Engineer: The target is CDGSH iron-sulfur domain-containing protein 1 from Trichinella, possibly just one domain: MPTFMDIARDFFIFVVGTCTGYLISKSTELGSKKEQLVNLSIEKESAKIVHSVDIEDIGELKAYCRCWRSKSFPFCDGSHTDHNINTGDNVGPLIVKRSP

The starting binder is a nanobody, numbered sequentially along its chain: EVQLVESGGGLVQPGGSLRLSCAASGFTYSDDSESWVRQAPGKGLEWVSYISYSGGYINYADSVKGRFTISRDNSKNTLYLQMNSLRAEDTASYYCAREDYSRLGEMVWGQGTLVTVSS

Computed backbone of the complex, before any changes:
């Protein structure tokens, strides 16, 4: 028969382990519930970012950023390729072109 | 059919230079964007550089800025990567890649060219 001290020690270890796991799980859950920002760094001083393009200015074809990582925003600079390689994502530019 | 063919790889000493070429054929648009991507032995892919058709949007990975220069000769439909001040960590297979905008940005890859930087 285990002693009272043996039972108390095992119960304490179990409670501490369970509480530790619960707190780690809650911390992970709180992090995952955080709203993910789409725009991490571009023109953060503006209340909202809007670009407009006259159709006459497009020429034959233009590629616009949809990854929010381009250093030439709103134009594509290939940053989506680096992002996809590093994360396994599938983001690409918006292609605007004239019909042949 | 669309095709990219790299050339210009080889063995070079640290501090040396190489120029890689990538000849493109069969693409519908001349405006496709192009990139260089490398893979060191036993490592994952690392994006190196990007150029738009017009040459107006060029970007480099921090690891190569100031040493590598991407350019394109539209009359030859050929992409270049001038690599200067080469280091041992630049040893990799170098691939050119093109986003074929006529096929919704499908990535077309070349076969790769090996660059070895070694004493």
């Amino acid at each position: 028969m285990p002693t009272f001290m043996d039972i108390a020690r095992d119960f304490f270890i179990f409670v501490v382990g369970t509480c530790t796991g619960y707190l780690i799980s809650k911390s992970t859950e709180l992090g995952s519930k955080k709203e993910q920002l789409v725009n991490l760094s571009i023109e953060k001083e503006s209340a909202k970012i809007v670009h407009s393009v006259d159709i006459e200015d497009i020429g034959e074809l233009k590629a616009y950023c949809r990854c929010w990582r381009s250093k030439s925003f709103p134009f594509c600079d290939g940053s989506h390729t680096d992002h996809n390689i590093n994360t396994g994502d599938n983001v690409g530019p918006l292609i605007v072109k004239r019909s042949p | 059919e669309v095709q990219l063919v790299e050339s210009g790889g080889g063995l070079v000493q640290p501090g040396g230079s190489l120029r890689l070429s990538c000849a493109a054929s069969g693409f519908t648009y001349s405006d496709d964007s192009e990139s260089w991507v490398r893979q060191a032995p036993g490592k994952g892919l690392e994006w190196v550089s990007y150029i738009s058709y017009s040459g107006g949007y060029i970007n480099y990975a921090d690891s190569v800025k100031g040493r590598f220069t991407i350019s394109r000769d539209n009359s030859k439909n050929t992409l270049y990567l001038q690599m200067n001040s080469l280091r041992a960590e630049d040893t990799a297979s170098y691939y050119c890649a093109r986003e074929d905008y006529s096929r919704l940005g499908e990535m077309v890859w070349g076969q790769g060219t090996l660059v070895t930087v070694s004493s």

Where does it sit?

Analyst: It covers the target's strand residues Leu61 and Ile95, the loop from Ser72 to Gly78, and a helical stretch including His80, Asp82 and Ile85. All three CDRs take part, along with framework residues Val37 and Trp47. Every structure and binding outcome here is predicted rather than measured. Each candidate is compared with the parent, the best design so far.

Engineer: Take Tyr57 to Trp with Glu99 to Gln. In CDR2, Tyr57 rests against the target's Ser72 and Phe75; in CDR3, Glu99 hydrogen-bonds to its His80. Does this candidate gain or lose predicted affinity?

Analyst: It loses a great deal, and no reliable placement emerges. Tryptophan may crowd the loop, or a neutral amide may suit the histidine poorly; the pair can't be separated.

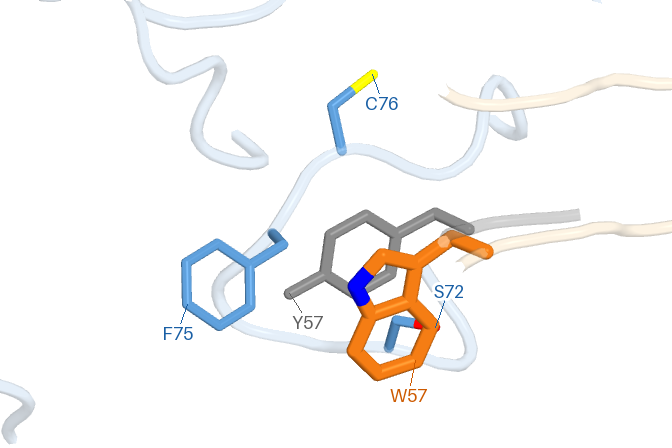
Tyr57 to Trp, overlaid on the parent's pose near target Ser72, Phe75 and Cys76, with the old side chain gray, the new one orange and target residues blue. In every panel, a dashed line is a polar contact in that particular model; the description keeps to bonds found in a majority of the models.

Engineer: Asp31 to Pro comes with Tyr50 to Gln. Asp31, in CDR1, touches the target's Leu61, and Tyr50, in CDR2, lies against its Asp77 and Gly78. How does this fare against the parent?

Analyst: It fares worse in the prediction, with an uncertain pose. Proline could distort CDR1, while glutamine gives up a flat ring well suited to lying over a glycine.

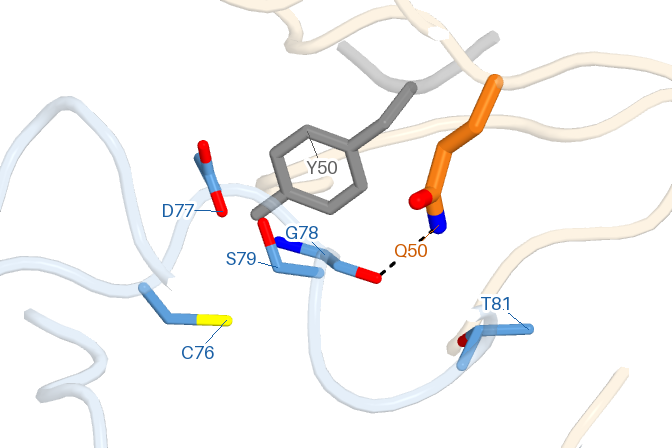
Tyr50 to Gln beside target Asp77, Gly78 and Ser79.

Engineer: Ser54 to Asp changes a CDR2 residue with no consistent target contact. Is it predicted to strengthen or weaken binding?

Analyst: It is predicted to strengthen it, so this becomes the parent. Asp54 only grazes the target's Lys62, but neighbouring Tyr53 now packs against target Leu61 and hydrogen-bonds to its backbone. A mild attraction to the lysine may help seat the loop.

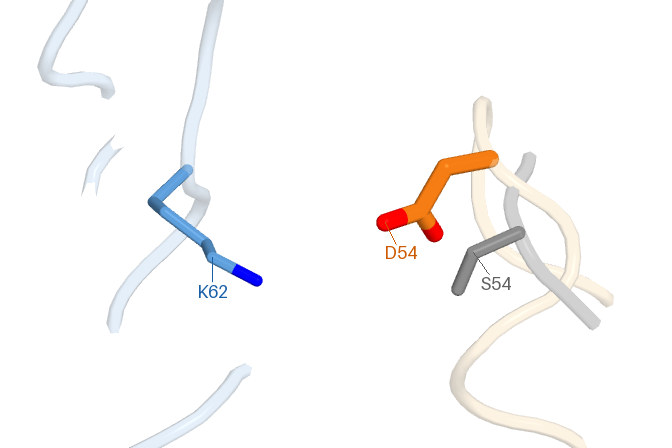
Ser54 to Asp near target Lys62.

Engineer: Consider Tyr53 to Val with Ser102 to Leu. Tyr53 touches target Leu61 and hydrogen-bonds to the backbone of Leu61 and Lys62; Ser102, in CDR3, has no lasting contact. Is this a better binder than the parent?

Analyst: No, it's predicted to be poorer. Val53 still touches Leu61 but cannot make the hydrogen bonds, a plausible cost, and Leu102 finds no partner. Asp54 gains a salt bridge with target Lys62, while Asp31 slips off Leu61.

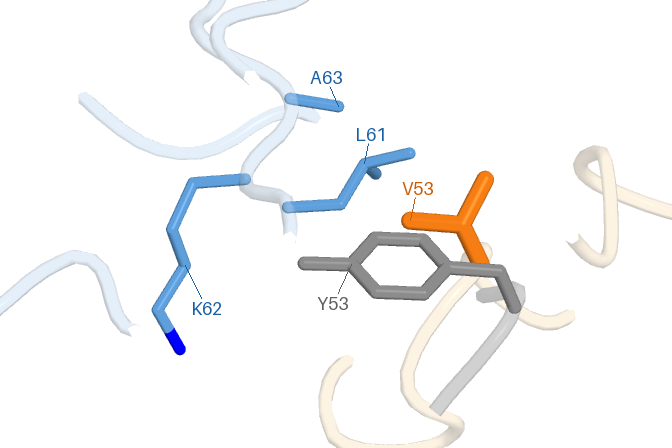
Tyr53 to Val beside target Leu61, Lys62 and Ala63.

Engineer: Tyr53 to Leu alters that same strand contact, alongside Tyr101 to Phe in CDR3, where the tyrosine lies on the target's Pro93 and Ile95. Is affinity likely to rise or fall?

Analyst: It is predicted to fall sharply. Both new residues keep the packing partners, but Tyr53's hydrogen bonds go, as does packing by Asp31 on target Leu61 and Asn59 on target Asp77. Either missing hydroxyl could matter.

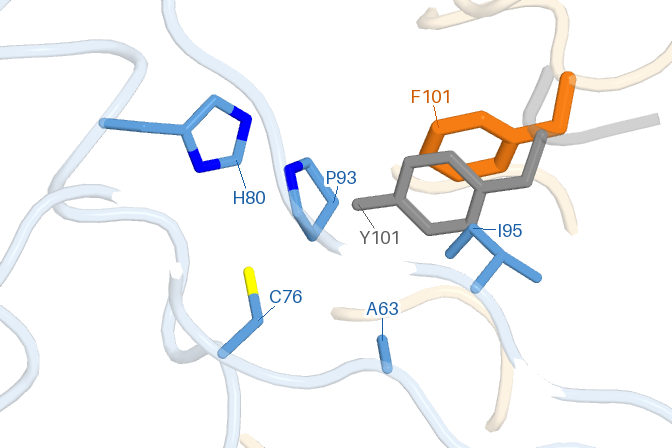
Tyr101 to Phe among target Ala63, His80, Pro93 and Ile95.

Engineer: In this parent, Asp31 touches target Leu61 and forms a salt bridge with target Lys97. Tell me whether Asp31 to Ala gains or loses affinity.

Analyst: It loses predicted affinity. Alanine keeps neither contact, and others rearrange, with the binder's Tyr29 and Tyr101 moving onto Leu61. The position seems to benefit from a side chain that reaches the target's charged residues.

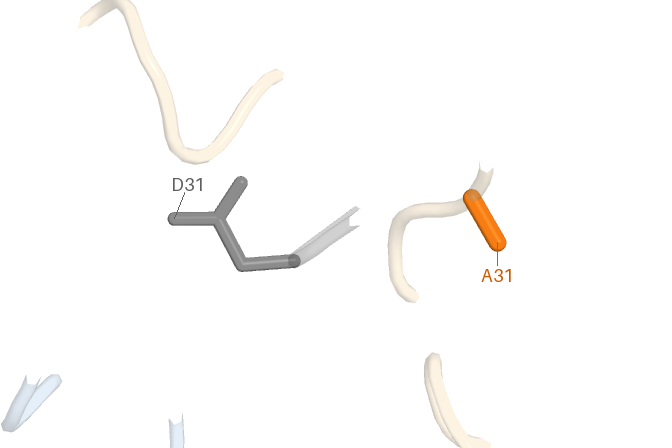
Asp31 to Ala, with the parent overlaid on the new pose and no target residue near enough to draw.

Engineer: Tyr101 to Trp enlarges the ring lying on target Pro93 and Ile95. How does it compare with the parent?

Analyst: It is predicted to fare worse. Tryptophan touches the same residues, so the contacts don't explain the drop.

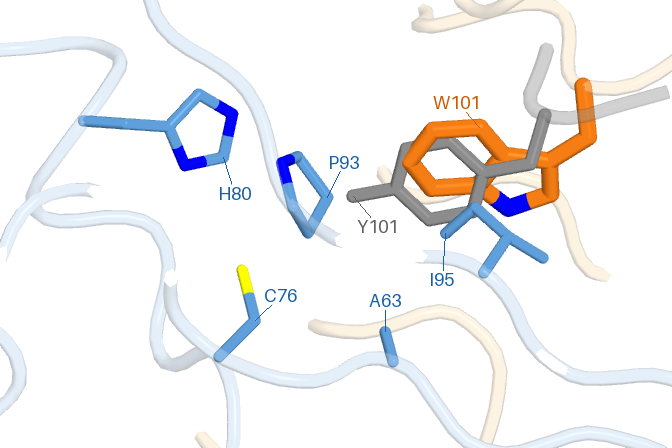
Tyr101 to Trp near target His80, Pro93 and Ile95.

Engineer: Tyr50 to Gln now comes with Tyr101 to Ile, replacing the rings on target Asp77 and Gly78 and on Pro93 and Ile95. Is binding predicted to strengthen or weaken?

Analyst: To weaken. Gln50 hydrogen-bonds to the backbone of Gly78, and Ile101 keeps Ile95 but not Pro93. The nanobody shifts, and its Val37 and Trp47 lose hold of target Ile85 and Thr81, respectively. The rings may help set its orientation.

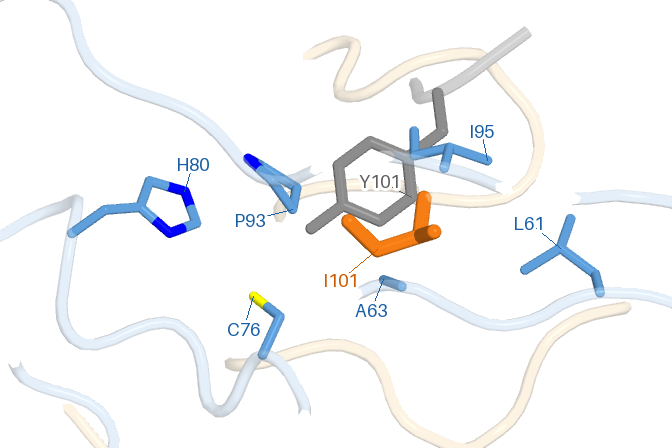
Tyr101 to Ile near target Leu61, Pro93 and Ile95.

Engineer: Take Asn59 to His with Glu99 to Asn. Asn59, in CDR2, packs against target Asp77 and hydrogen-bonds to it and Ser79; Glu99 touches and hydrogen-bonds to target His80. Does that make a better binder?

Analyst: No, a far poorer one is predicted, without a dependable pose. Histidine may not match the amide's bonding geometry, and Asn99 may be too short for His80.

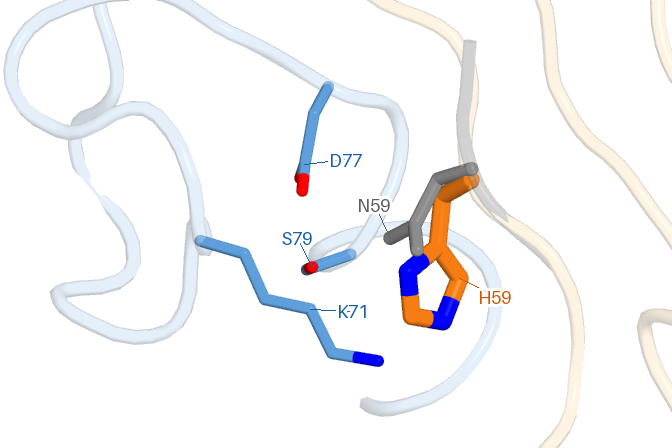
Asn59 to His, overlaid on the parent's pose near target Lys71, Asp77 and Ser79.

Engineer: Tyr57 to Phe and Asn59 to Ala both face the target's loop, the former at Ser72 and Phe75, the latter at Asp77 and nearby Ser79. Assess the likely change in affinity.

Analyst: A large loss is predicted, and the docking is uncertain. Alanine cannot make Asn59's side-chain hydrogen bonds, a likely cause, though Tyr57's hydroxyl disappears too.

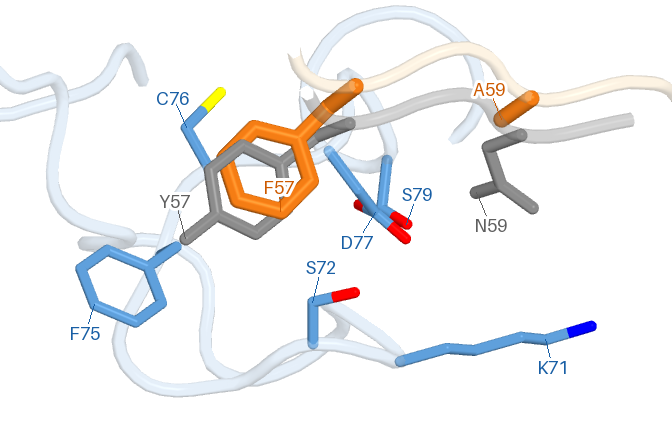
Tyr57 to Phe and Asn59 to Ala near target Ser72, Phe75, Asp77 and Ser79.

Engineer: Asp54 to Ala removes the acid that brushes target Lys62. Does it gain or lose affinity?

Analyst: It loses predicted affinity. Ala54 makes no consistent contact, and Asp31, Asn59 and Tyr101 each give up some packing on the target. Aspartate outperforms both serine and alanine, suggesting its charge helps position the binder despite so light a touch.

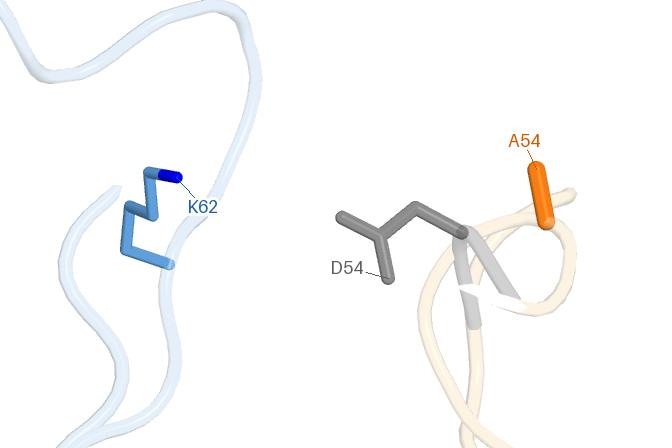
Asp54 to Ala near target Lys62.

Engineer: Tyr53 to Asn replaces the contact with target Leu61 and Lys62, and Asn59 to Asp the one with target Asp77 and Ser79. How does the pair fare?

Analyst: Far worse in the prediction, with no trustworthy pose. Asp59 would put a negative charge beside the target's Asp77, probably repelling it, and Asn53 offers little surface for Leu61.

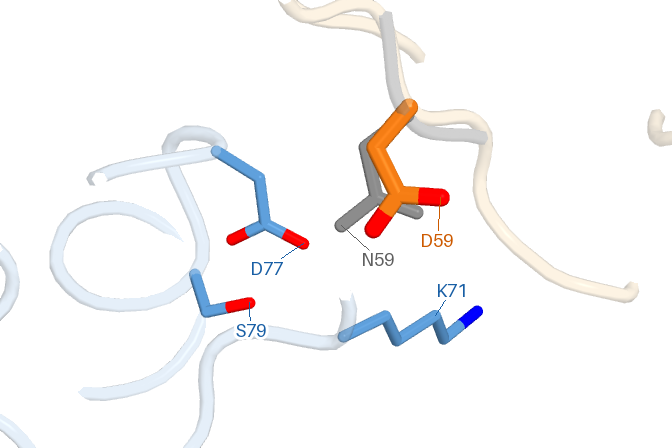
Asn59 to Asp beside target Lys71, Asp77 and Ser79.

Engineer: Asn59 to Asp is also paired with Tyr50 to Ser, so both residues resting on target Asp77 change. Is that predicted to strengthen or weaken binding?

Analyst: It is predicted to weaken it greatly. The binder settles differently: Asp59 has no stable partner, and Ser50 merely skims target Asp82. Charge repulsion and the missing ring could both loosen the grip on the loop.

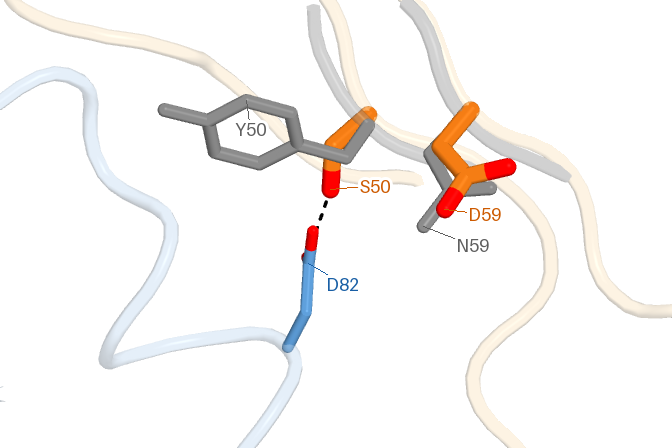
Asn59 to Asp and Tyr50 to Ser near target Asp82, with the parent overlaid on the new pose.

Engineer: Tyr53 to Trp with Tyr101 to Phe swaps the rings at target Leu61 and Lys62 and at Pro93 and Ile95. Is this the better binder?

Analyst: No, it's predicted to be poorer. Packing persists at both positions, but Trp53 lacks the backbone hydrogen bonds. The drop is smaller than with Leu53 and Phe101, hinting that position 53 prefers an aromatic ring to leucine.

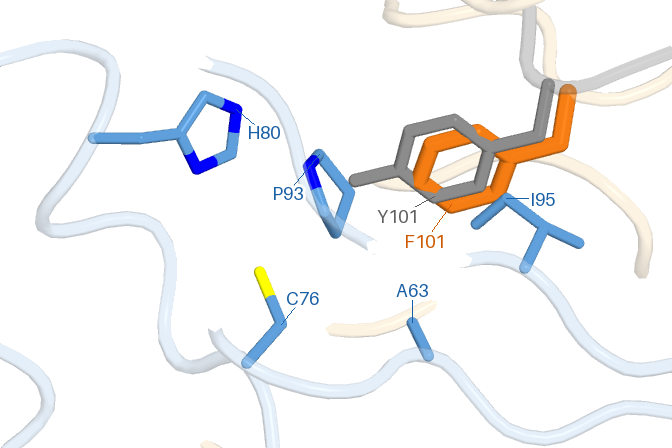
Tyr101 to Phe near target Ala63, Pro93 and Ile95.

Engineer: Glu99 to Ser, on its own, shortens the side chain bonded to target His80. Is it likely to gain or lose affinity?

Analyst: It is expected to lose heavily, and no convincing pose remains. This isolates position 99: serine is uncharged and probably cannot reach His80, suggesting that the glutamate's hydrogen bond is an anchor.

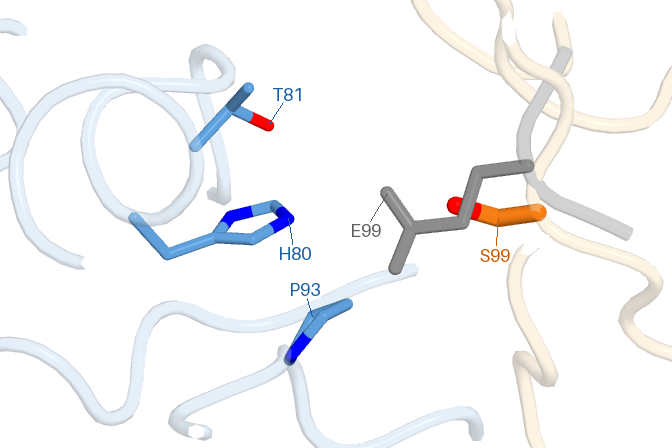
Glu99 to Ser near target His80, Thr81 and Pro93.

Engineer: Asp31 to Arg reverses the charge that pairs with target Lys97 beside Leu61, and Tyr57 to Met replaces the ring on target Ser72 and Phe75. Does this gain or lose affinity?

Analyst: It gains predicted affinity and becomes the parent. Arg31 keeps Leu61 and forms a salt bridge with the target's Glu60 instead. Met57 lies against Ser72 and Asp77, and Asn59 adds a hydrogen bond to the backbone of target Asp77. Arginine's reach and methionine's flexibility may both help, but neither is tested alone.

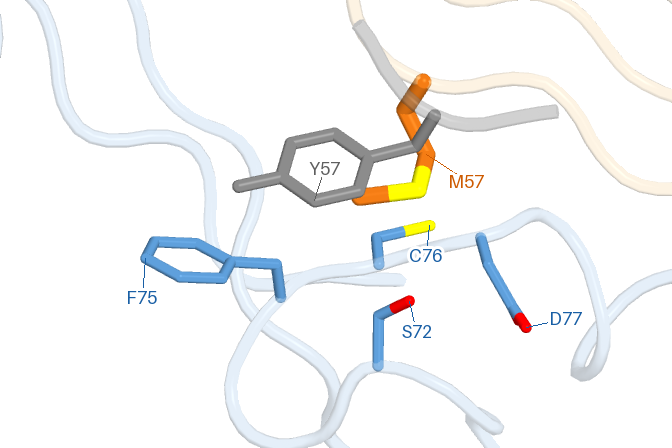
Tyr57 to Met beside target Ser72, Phe75 and Asp77.

Engineer: Ser33 to Pro and Ser35 to Asn change CDR1 residues with no regular target contact. How do they fare against the parent?

Analyst: They are predicted to fare better, and both carry forward. Pro33 stays clear of the target, and Asn35 only brushes its Thr81. Tyr101 gains packing on target Leu61, while Tyr53 loses its hydrogen bond there and Glu99 its packing on His80. These contacts hardly explain the gain; proline might stiffen CDR1.

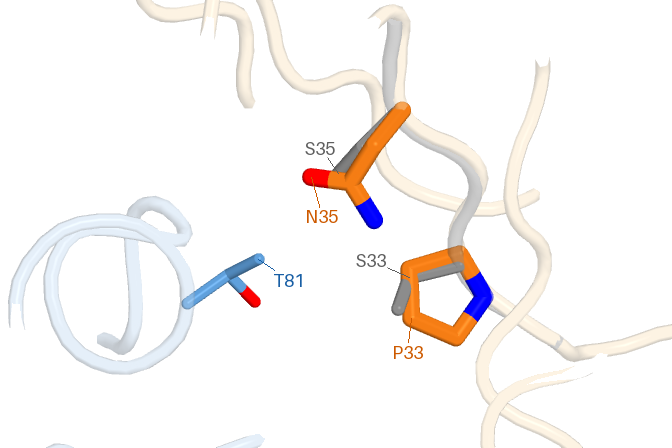
Ser35 to Asn and Ser33 to Pro near target Thr81.

Engineer: Glu99 still hydrogen-bonds to target His80. Is Glu99 to Leu predicted to strengthen or weaken binding?

Analyst: It is predicted to weaken it. Leucine packs against target Pro93, but that apparently doesn't repay the lost hydrogen bond.

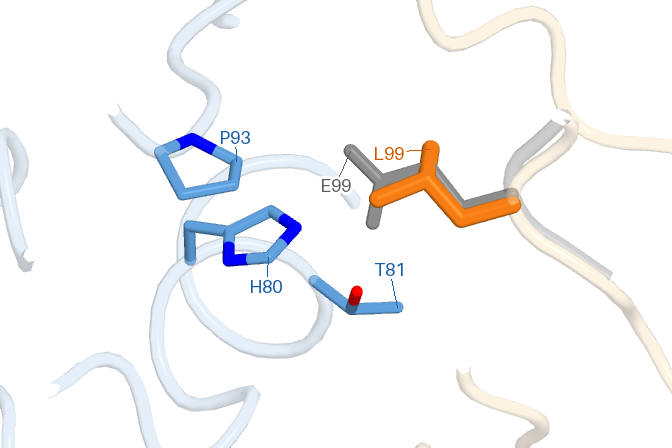
Glu99 to Leu near target His80, Thr81 and Pro93.

Engineer: Which design comes out best overall?

Analyst: The one combining Asp31 to Arg, Ser33 to Pro, Ser35 to Asn, Ser54 to Asp and Tyr57 to Met. Its interface is confidently modelled, and its predicted binding far exceeds the start's: EVQLVESGGGLVQPGGSLRLSCAASGFTYSRDPENWVRQAPGKGLEWVSYISYDGGMINYADSVKGRFTISRDNSKNTLYLQMNSLRAEDTASYYCAREDYSRLGEMVWGQGTLVTVSS

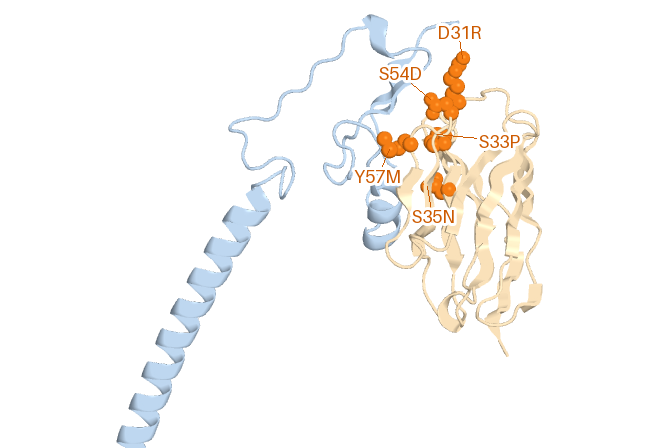
The final complex, with the target pale blue, the binder pale orange and the side chains that differ from the start as orange spheres.

Engineer: What does this target want from a binder?

Analyst: The predictions favor polar anchors surrounded by packing. The clearest is binder Glu99 at target His80. Asn59 at target Asp77 looks like another, though it only ever changes alongside other substitutions. Tyrosines suit binder positions 50, over target Asp77 and Gly78, 53, against Leu61, and 101, against Leu61 and Ile95. Framework Val37 and Trp47 cover the target's helical stretch.

Around the edge, they favor an acid at binder position 54, near target Lys62, and a charged residue at 31 that reaches a partner. Arg31 with Met57, and Pro33 with Asn35, are supported only as pairs.

They disfavor short or hydrophobic replacements for Glu99, alanine at 31 or 54, tryptophan at 101 and, on the evidence of paired substitutions, trading away the tyrosines at 50 and 53 or placing an acid at 59 beside the target's Asp77.